Side-chain changes in a nanobody directed at a Phenylobacterium N-acetyltransferase

The target was an N-acetyltransferase from Phenylobacterium sp., and the binder was a 125-residue nanobody (VHH).

Target sequence: MVAPEPAAGQTVNAARVISANFTLTPLCLPDRQDLFDHLSDPETVAFMDIEPMADLAAADAMIGWANKLLASGGGLWWAIRDQDAAFVGTAGFAGLVRERGSRGEVSYNVVRSRWRRGVMAEVLPALLDYGFGMLGLRRIEATVTPGNLASAALLERFGFQREATLRDHAFWKGRYWDQWLYARLAP

Starting binder sequence: QVQLQESGGGLVQAGGSLRLSCAASGHTLSTYPVGWFRQAPGKEREFVGAIGKMGSITSYADSVKDRFTISRDNAKNTVYLEMNNLKPEDTAVYYCAARGRRPGPVGRPESLDYWGQGTQVTVSS

This is the structural model for those sequences.
Amino acid sequence: MVAPEPAAGQTVNAARVISANFTLTPLCLPDRQDLFDHLSDPETVAFMDIEPMADLAAADAMIGWANKLLASGGGLWWAIRDQDAAFVGTAGFAGLVRERGSRGEVSYNVVRSRWRRGVMAEVLPALLDYGFGMLGLRRIEATVTPGNLASAALLERFGFQREATLRDHAFWKGRYWDQWLYARLAP
Amino acid sequence: QVQLQESGGGLVQAGGSLRLSCAASGHTLSTYPVGWFRQAPGKEREFVGAIGKMGSITSYADSVKDRFTISRDNAKNTVYLEMNNLKPEDTAVYYCAARGRRPGPVGRPESLDYWGQGTQVTVSS
Repeated sequence: MVAPEPAAGQTVNAARVISANFTLTPLCLPDRQDLFDHLSDPETVAFMDIEPMADLAAADAMIGWANKLLASGGGLWWAIRDQDAAFVGTAGFAGLVRERGSRGEVSYNVVRSRWRRGVMAEVLPALLDYGFGMLGLRRIEATVTPGNLASAALLERFGFQREATLRDHAFWKGRYWDQWLYARLAP
Repeated sequence: QVQLQESGGGLVQAGGSLRLSCAASGHTLSTYPVGWFRQAPGKEREFVGAIGKMGSITSYADSVKDRFTISRDNAKNTVYLEMNNLKPEDTAVYYCAARGRRPGPVGRPESLDYWGQGTQVTVSS
């Protein structure tokens, strides 16, 4: 995970997002154990740009990154919890551009036990409402590692279009990876 | 054309509570995020909090977090700001504002198209 660069002249306020079955709250230190349990699973991170977390210090580092992201105005990262407060994943916006453009990148990940249970089908529309309504973005982007057909299908279902394959866009797990670039414009 | 009107302001002792209302006419608020801002004498207008169009997304300035709650009743075309544990530093004119078509984050006043006239809140020590 690459540290965000500060966005010039921007302010992003912390926000809470509530959907029918989930609550999104800014990632914070009490999330550290759940975050580690989630991202230490190799299957969970197979299509992500990180290695499986080795220890709680890695979870603390991600939380620190999320705090800096918010403080710099570069985005906002949330923990997702269900109505019993069980941890179900994370999501967020990063890479906000507000000069000569109005765009940001959305990302998400769900605990493996909740895959294919409609979590992101419910959460993604709420994230789009946040990005378009609260952040005022014109364009929301997402990158998908080729082979992650579930994420690609989800994005397409919610109005994203694949605009490009970004060749050798990212390096992790000992190799370079292409990325599919998806985008959706404000309504 | 949207017209917004705040109400519910007044004088209250420190530690007290007030509930402000922002009622709209001319069109429904249900399609737009709404923000609350305040301006103390001699200071810049500052963000207090905001609520998304369906009421499911809320954001608050750090100075009011956990003391203020924003809600909306789209059937009544009204947004509320419930202020608890008020402090003298909360004294200000409070404004509601709604996003129209301007870009940028809802926490910046320049991102919002429609503004109310404001209501005074005074918190005595």

Residues were numbered sequentially along each chain, without an antibody numbering scheme. All structures and binding outcomes were computational predictions, and none was measured.

The site on the target comprised a loop and strand near the N-terminus, from G9 to A20, and the end of a helix, from A126 to L135, followed by G136. In the starting design, CDR2 of the binder lay along the strand: S56 and T58 made backbone hydrogen bonds with target I18 and R16, and I57 sat between strand and helix. Binder CDR1 and CDR3 met the helix end, and framework residue F47 rested against target N13.

Variant 1. After P103G+P105G, predicted affinity for the target was greatly reduced. In binder CDR3, P103 had grazed target G136 and P105 had rested against target R98. The variant could not be placed reliably on the target. Exchanging two rigid prolines for glycines may have made the loop too flexible.

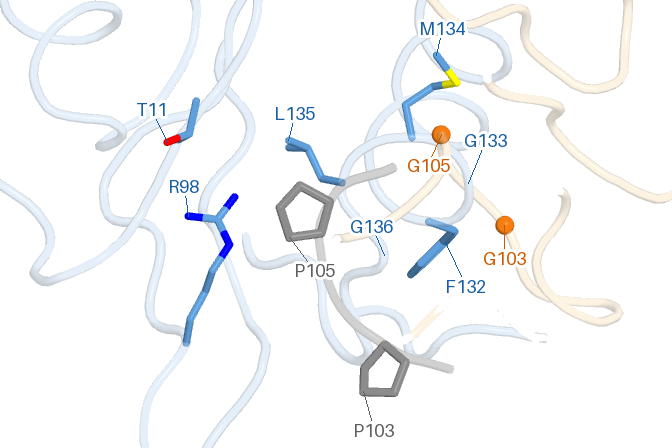
P103G+P105G overlaid on the earlier pose, with old side chains in gray, new ones in orange and target residues, including R98 and G136, in blue. Each close-up shows one of several predicted models, with close polar atoms joined by dashes; the text follows the consensus of the predictions, so the two can differ.

Variant 2. Relative to the running best, S56D+G104Q sharply lowered predicted affinity. Binder S56 had bonded to target I18 through the backbone, while binder G104 had skimmed target M134, L135 and G136. No dependable binding mode emerged. Glutamine may have crowded the helix end, although the new negative charge in CDR2 could also have contributed.

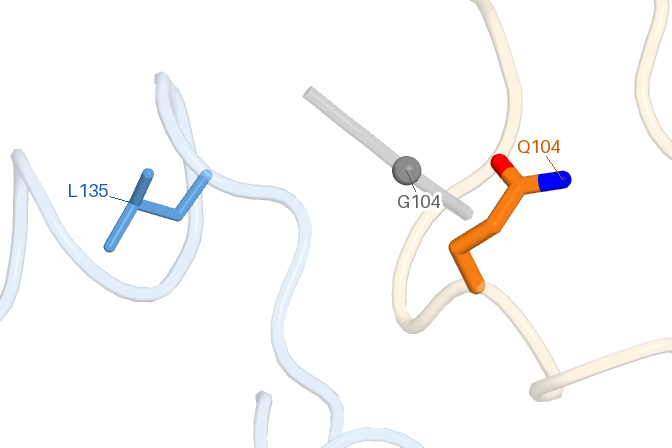
G104Q overlaid on the earlier pose, with target L135.

Variant 3. P103R+G107W was classed as strongly affinity-reducing in the prediction. These binder CDR3 positions had made only marginal contact, P103 with target G136 and G107 with target N13. The variant's position was uncertain, and such slight original contacts did not explain the size of the loss.

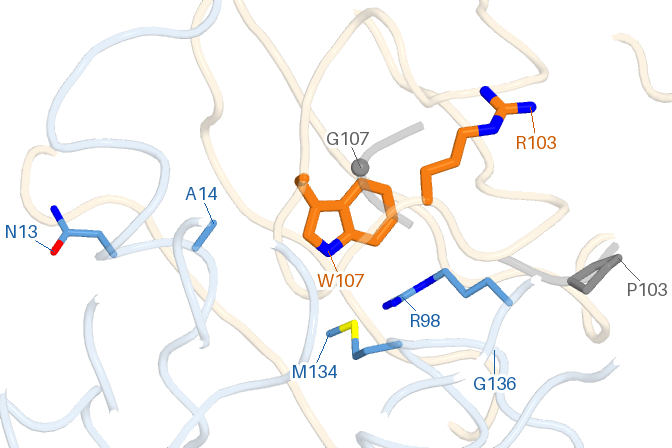
P103R+G107W with target N13, A14, R98, M134 and G136.

Variant 4. Given T58A+R108L, modelled binding dropped steeply. Binder T58 had paired with the backbone of target R16, and binder R108 had hydrogen-bonded to the backbone of target G9. No reliable complex was obtained. Alanine can still form backbone bonds but favors strands less than threonine, and leucine has no side-chain donor, so either change could have been costly.

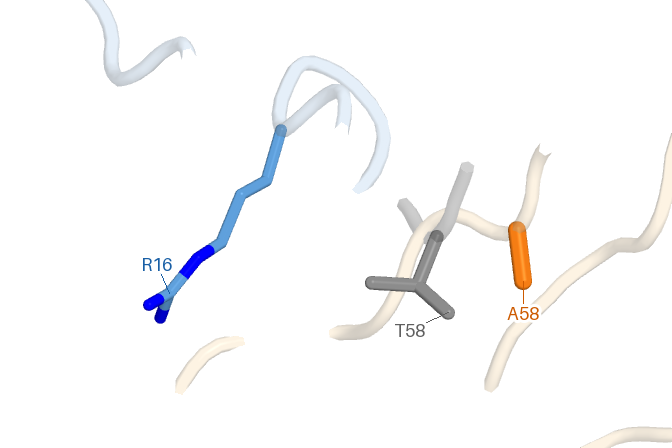
T58A with target R16.

Variant 5. The S59T+G104P variant showed much poorer predicted binding. Binder S59 had hydrogen-bonded to the backbone of target A14 and touched A15, while binder G104 had lain by the helix end. The new contacts could not be established. Threonine kept the hydroxyl but added a methyl group, and proline restricted the backbone, either of which might have disturbed a close fit.

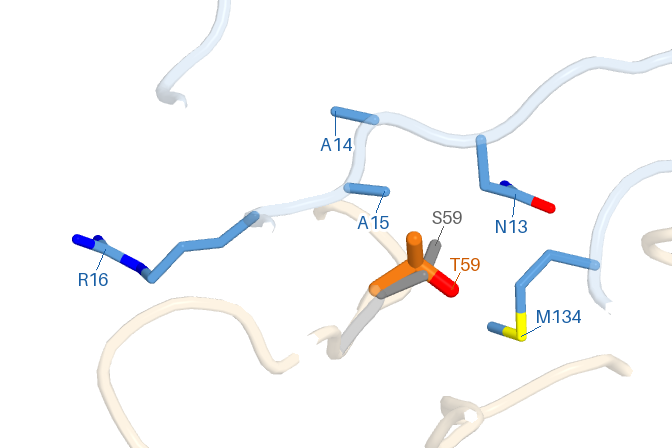
S59T overlaid on the earlier pose, with target N13 to R16 and M134.

Variant 6. If A50M+T58Y was introduced, binding was expected to weaken greatly. In binder CDR2, A50 had just reached target M134, and T58 had bonded to target R16. The variant found no convincing placement. The larger side chains may have kept CDR2 from lying close along the target strand.

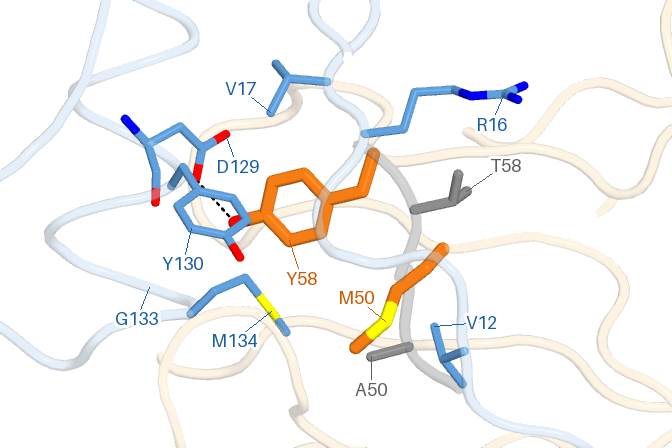
A50M+T58Y with target residues including R16, V17 and M134.

Variant 7. Computed affinity after T58Y+G104S was much reduced. Binder T58 had paired with target R16 and binder G104 had brushed the helix end, but the variant's pose was too doubtful for comparison. This second loss with tyrosine at position 58 suggested that a ring suited it poorly, though that change was never tested alone.

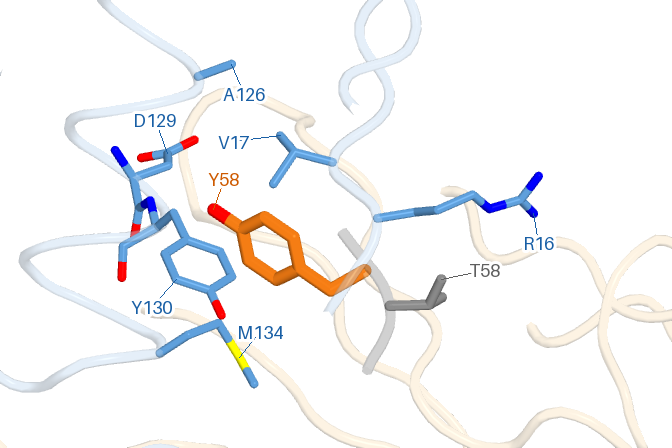
T58Y with target residues including R16, V17 and Y130.

Variant 8. With the running best as the baseline, G52L+I57V greatly lowered predicted affinity. Binder I57 had nestled among target V17, D129, Y130 and M134, and binder G52 had lightly touched M134. No trustworthy arrangement was found. Valine may have underfilled this largely hydrophobic patch, or leucine may have lacked room in place of glycine.

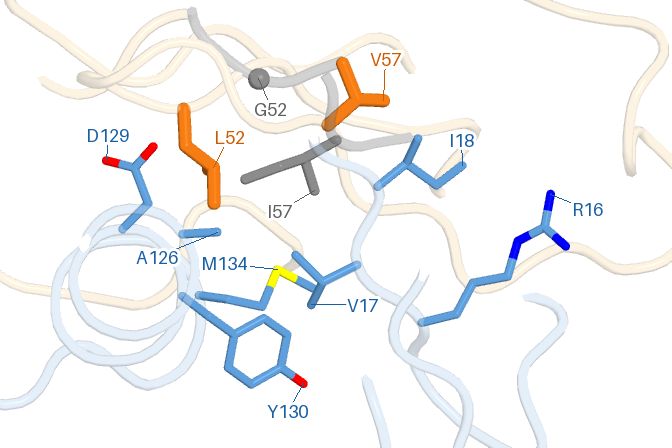
G52L+I57V with target residues including V17, D129, Y130 and M134.

Variant 9. The prediction classed P33I+R108N as strongly affinity-reducing. Binder P33, in CDR1, had rested on target G133, and binder R108 had reached the backbone of target G9. The variant's contacts remained uncertain. Asparagine may have been too short to reach G9, a reading consistent with the earlier loss involving R108L.

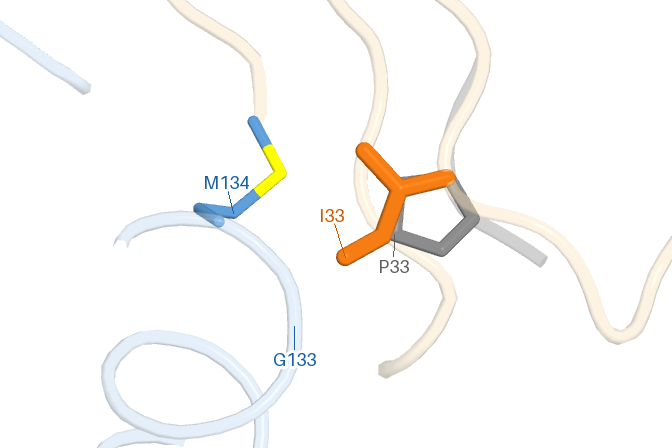
P33I overlaid on the earlier pose, with target G133 and M134.

Variant 10. With P103N+V106F, predicted binding fell sharply. Binder V106 had held target M134 through both a backbone hydrogen bond and nonpolar contact, whereas binder P103 had been peripheral. The complex could not be modelled with confidence. A phenyl ring may have been too bulky to let the two backbones meet.

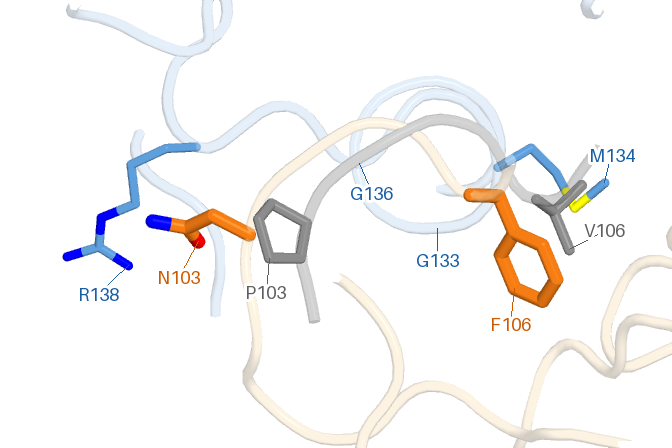
P103N+V106F with target G133, M134, G136 and R138.

Variant 11. The S59L+P103Y variant showed far poorer computed binding. Binder L59 touched target A15 and M134 but lost serine's hydrogen bond to A14. Binder Y103 went well beyond proline's light contact, lying against target G136, L137 and R138 and hydrogen-bonding to R138. Binder A50 and M54 also gained contact with target M134 and D129, respectively. However, binder F47 left target N13, binder K53 lost its salt bridge to target D129, and binder T58 lost its backbone bond to target R16. The added contacts apparently did not compensate for these losses.

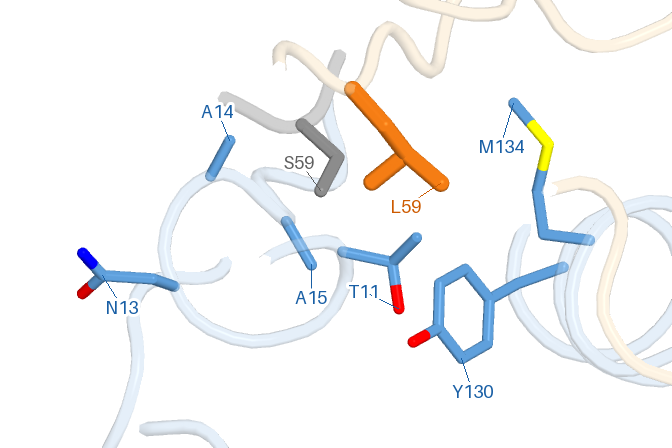
S59L with target residues including A14, A15 and M134.

Variant 12. Introducing S56V+P105W was expected to weaken binding severely. Binder S56 had paired with target I18, and binder P105 had leaned on target R98. The variant had no well-defined position. Tryptophan may have been too large for the space beside CDR3, but its effect could not be separated from that of valine.

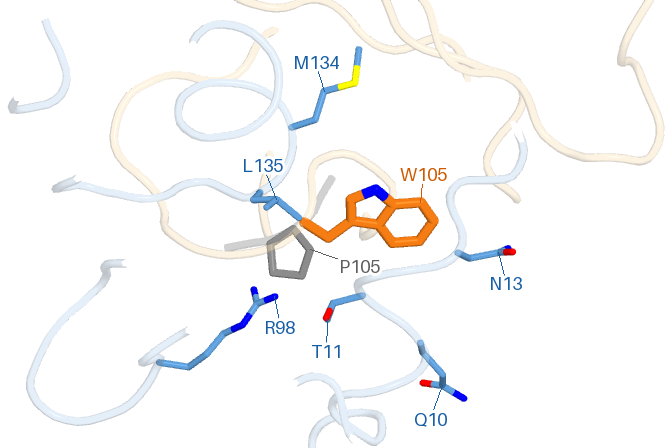
P105W with target residues including T11, N13, R98 and L135.

Variant 13. Predicted affinity after P33Y+S56R was improved, and this variant became the running best. Where binder P33 had contacted only target G133, Y33 lay against D129, G133 and M134 and hydrogen-bonded to both the side chain and backbone of D129. Binder R56 kept the backbone bond to target I18, and binder A50 settled against target M134. The salt bridge from binder K53 to target D129 was lost, as was the close contact of binder P105 with target R98. Tyrosine's ring and hydroxyl plausibly suited a helix surface with both nonpolar and acidic groups, although neither change was isolated.

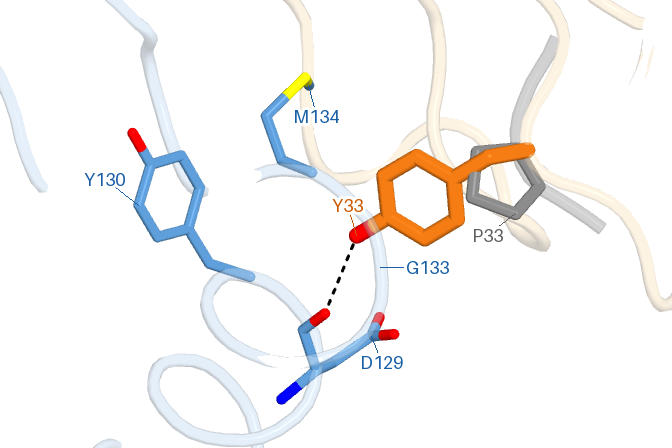
P33Y with target D129, Y130, G133 and M134.

Variant 14. Against the new running best, P105Y+V106I greatly raised predicted affinity, and both changes were carried forward. Binder P105 had made only glancing contacts. Y105 fitted against target T11, V12 and L135, hydrogen-bonded to the side chain and backbone of N13, and made a backbone bond with L135. Binder I106 preserved valine's backbone bond and nonpolar contact with target M134. Binder R99 gained a bond to the backbone of target M134, and binder R108 bonded to target G9, as it had at the start. The pair probably helped by bridging the target's N-terminal loop and helix end.

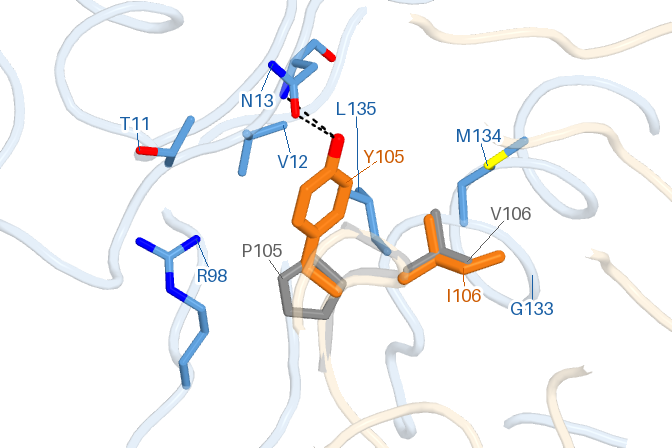
P105Y+V106I with target residues including T11, V12, N13, M134 and L135.

Variant 15. S59G+P103I was predicted to be strongly affinity-reducing. Binder G59 lost the hydrogen bond to target A14 and kept only faint contacts, while binder I103 reached target R138. The binder shifted: its F47 moved from target N13 to V12, and its D62 and K65 met target N13 and A14. Binder R56 no longer rested against target I18, and binder R99 lost its bond to target M134. As in variant 11, reaching R138 did not appear to offset disruption around position 59.

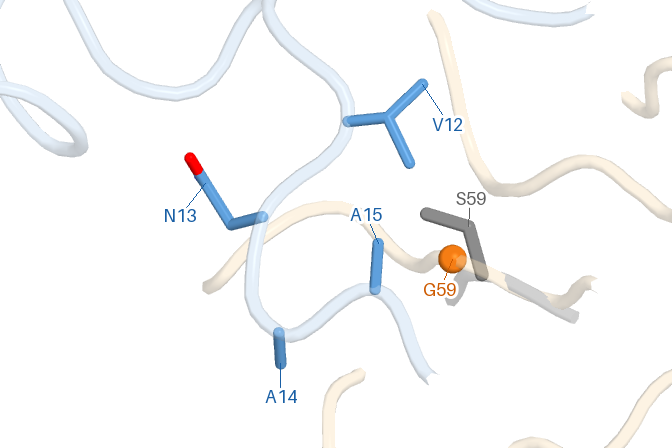
S59G with target V12, N13, A14 and A15.

Variant 16. Given G52P+I57E, modelled binding dropped heavily. Binder G52 had lain near target M134, and binder I57 had filled the patch between target strand and helix. No credible pose resulted. Glutamate there would have put a negative charge among nonpolar groups and beside target D129, and proline may have distorted CDR2.

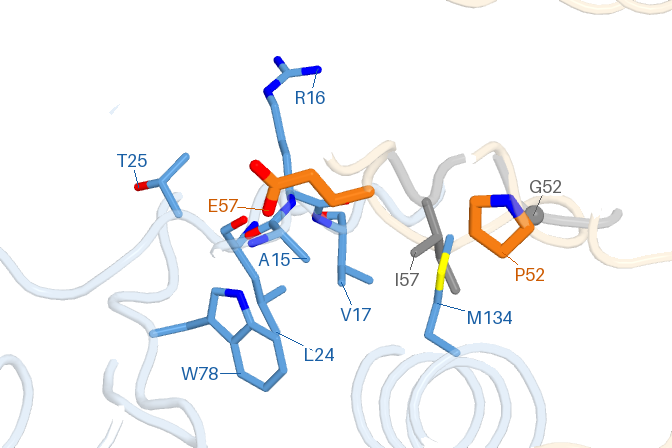
G52P+I57E overlaid on the earlier pose, with target residues including A15, R16, V17 and M134.

Variant 17. The A50L+I106P variant showed much poorer predicted binding. Binder A50 and I106 had both pressed against target M134, but their replacements could not be located reliably. Proline lacks an amide hydrogen and may have broken the backbone bond to M134. Leucine, like methionine earlier, may have been too large for position 50.

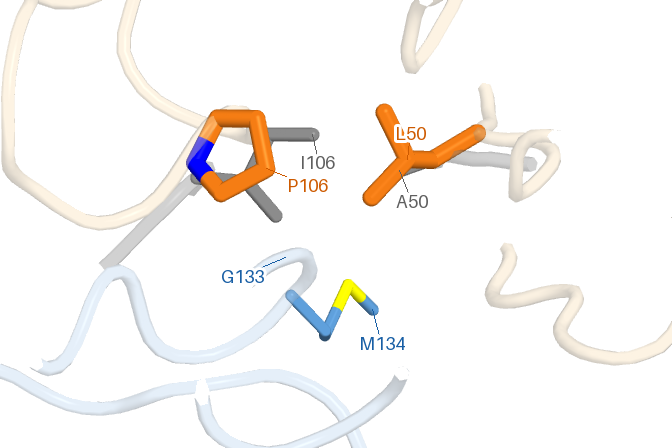
A50L+I106P with target G133 and M134.

The best design overall was variant 14, which carried P33Y+S56R+P105Y+V106I. Its predicted binding was far better than that of the starting design, and its interface was modelled with confidence.

Final binder sequence: QVQLQESGGGLVQAGGSLRLSCAASGHTLSTYYVGWFRQAPGKEREFVGAIGKMGRITSYADSVKDRFTISRDNAKNTVYLEMNNLKPEDTAVYYCAARGRRPGYIGRPESLDYWGQGTQVTVSS

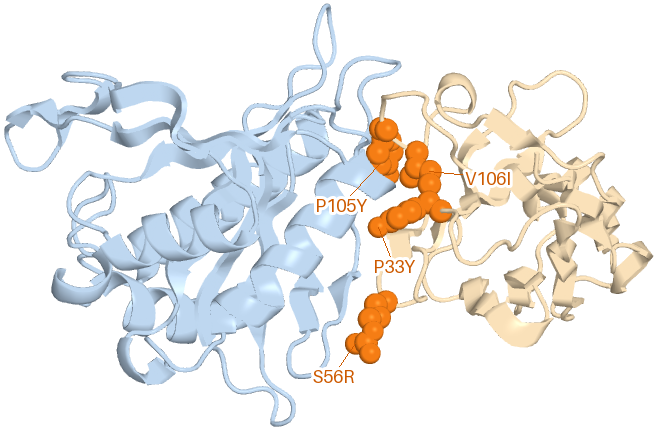
The final complex, with the target in pale blue, the binder in pale orange and the side chains changed from the start as orange spheres.

Because changes always came in pairs, preferences at single positions remained inferences. The predictions favored a binder that paired with the target's backbone at both strand and helix end, through binder positions 56, 58 and 104 to 106, and that surrounded target M134 with nonpolar surface. They favored tyrosine at binder positions 33 and 105, where ring contact came with hydrogen bonds to target D129 and N13. They also favored isoleucine at binder position 57, a branched aliphatic residue at 106, threonine at 58 and serine at 59. Binder arginines served at 99 and 108 as donors to the target backbone, and at 56 against target I18, while binder F47 covered target N13.

The predictions disfavored pairs of changes that enlarged binder A50, G52, G104 or G107, replaced P103, shortened or charged I57, or altered T58, S59 or R108. The same held for glycine or tryptophan at 105 and phenylalanine or proline at 106. Added contacts were favored only where the existing hydrogen bonds to the target backbone survived.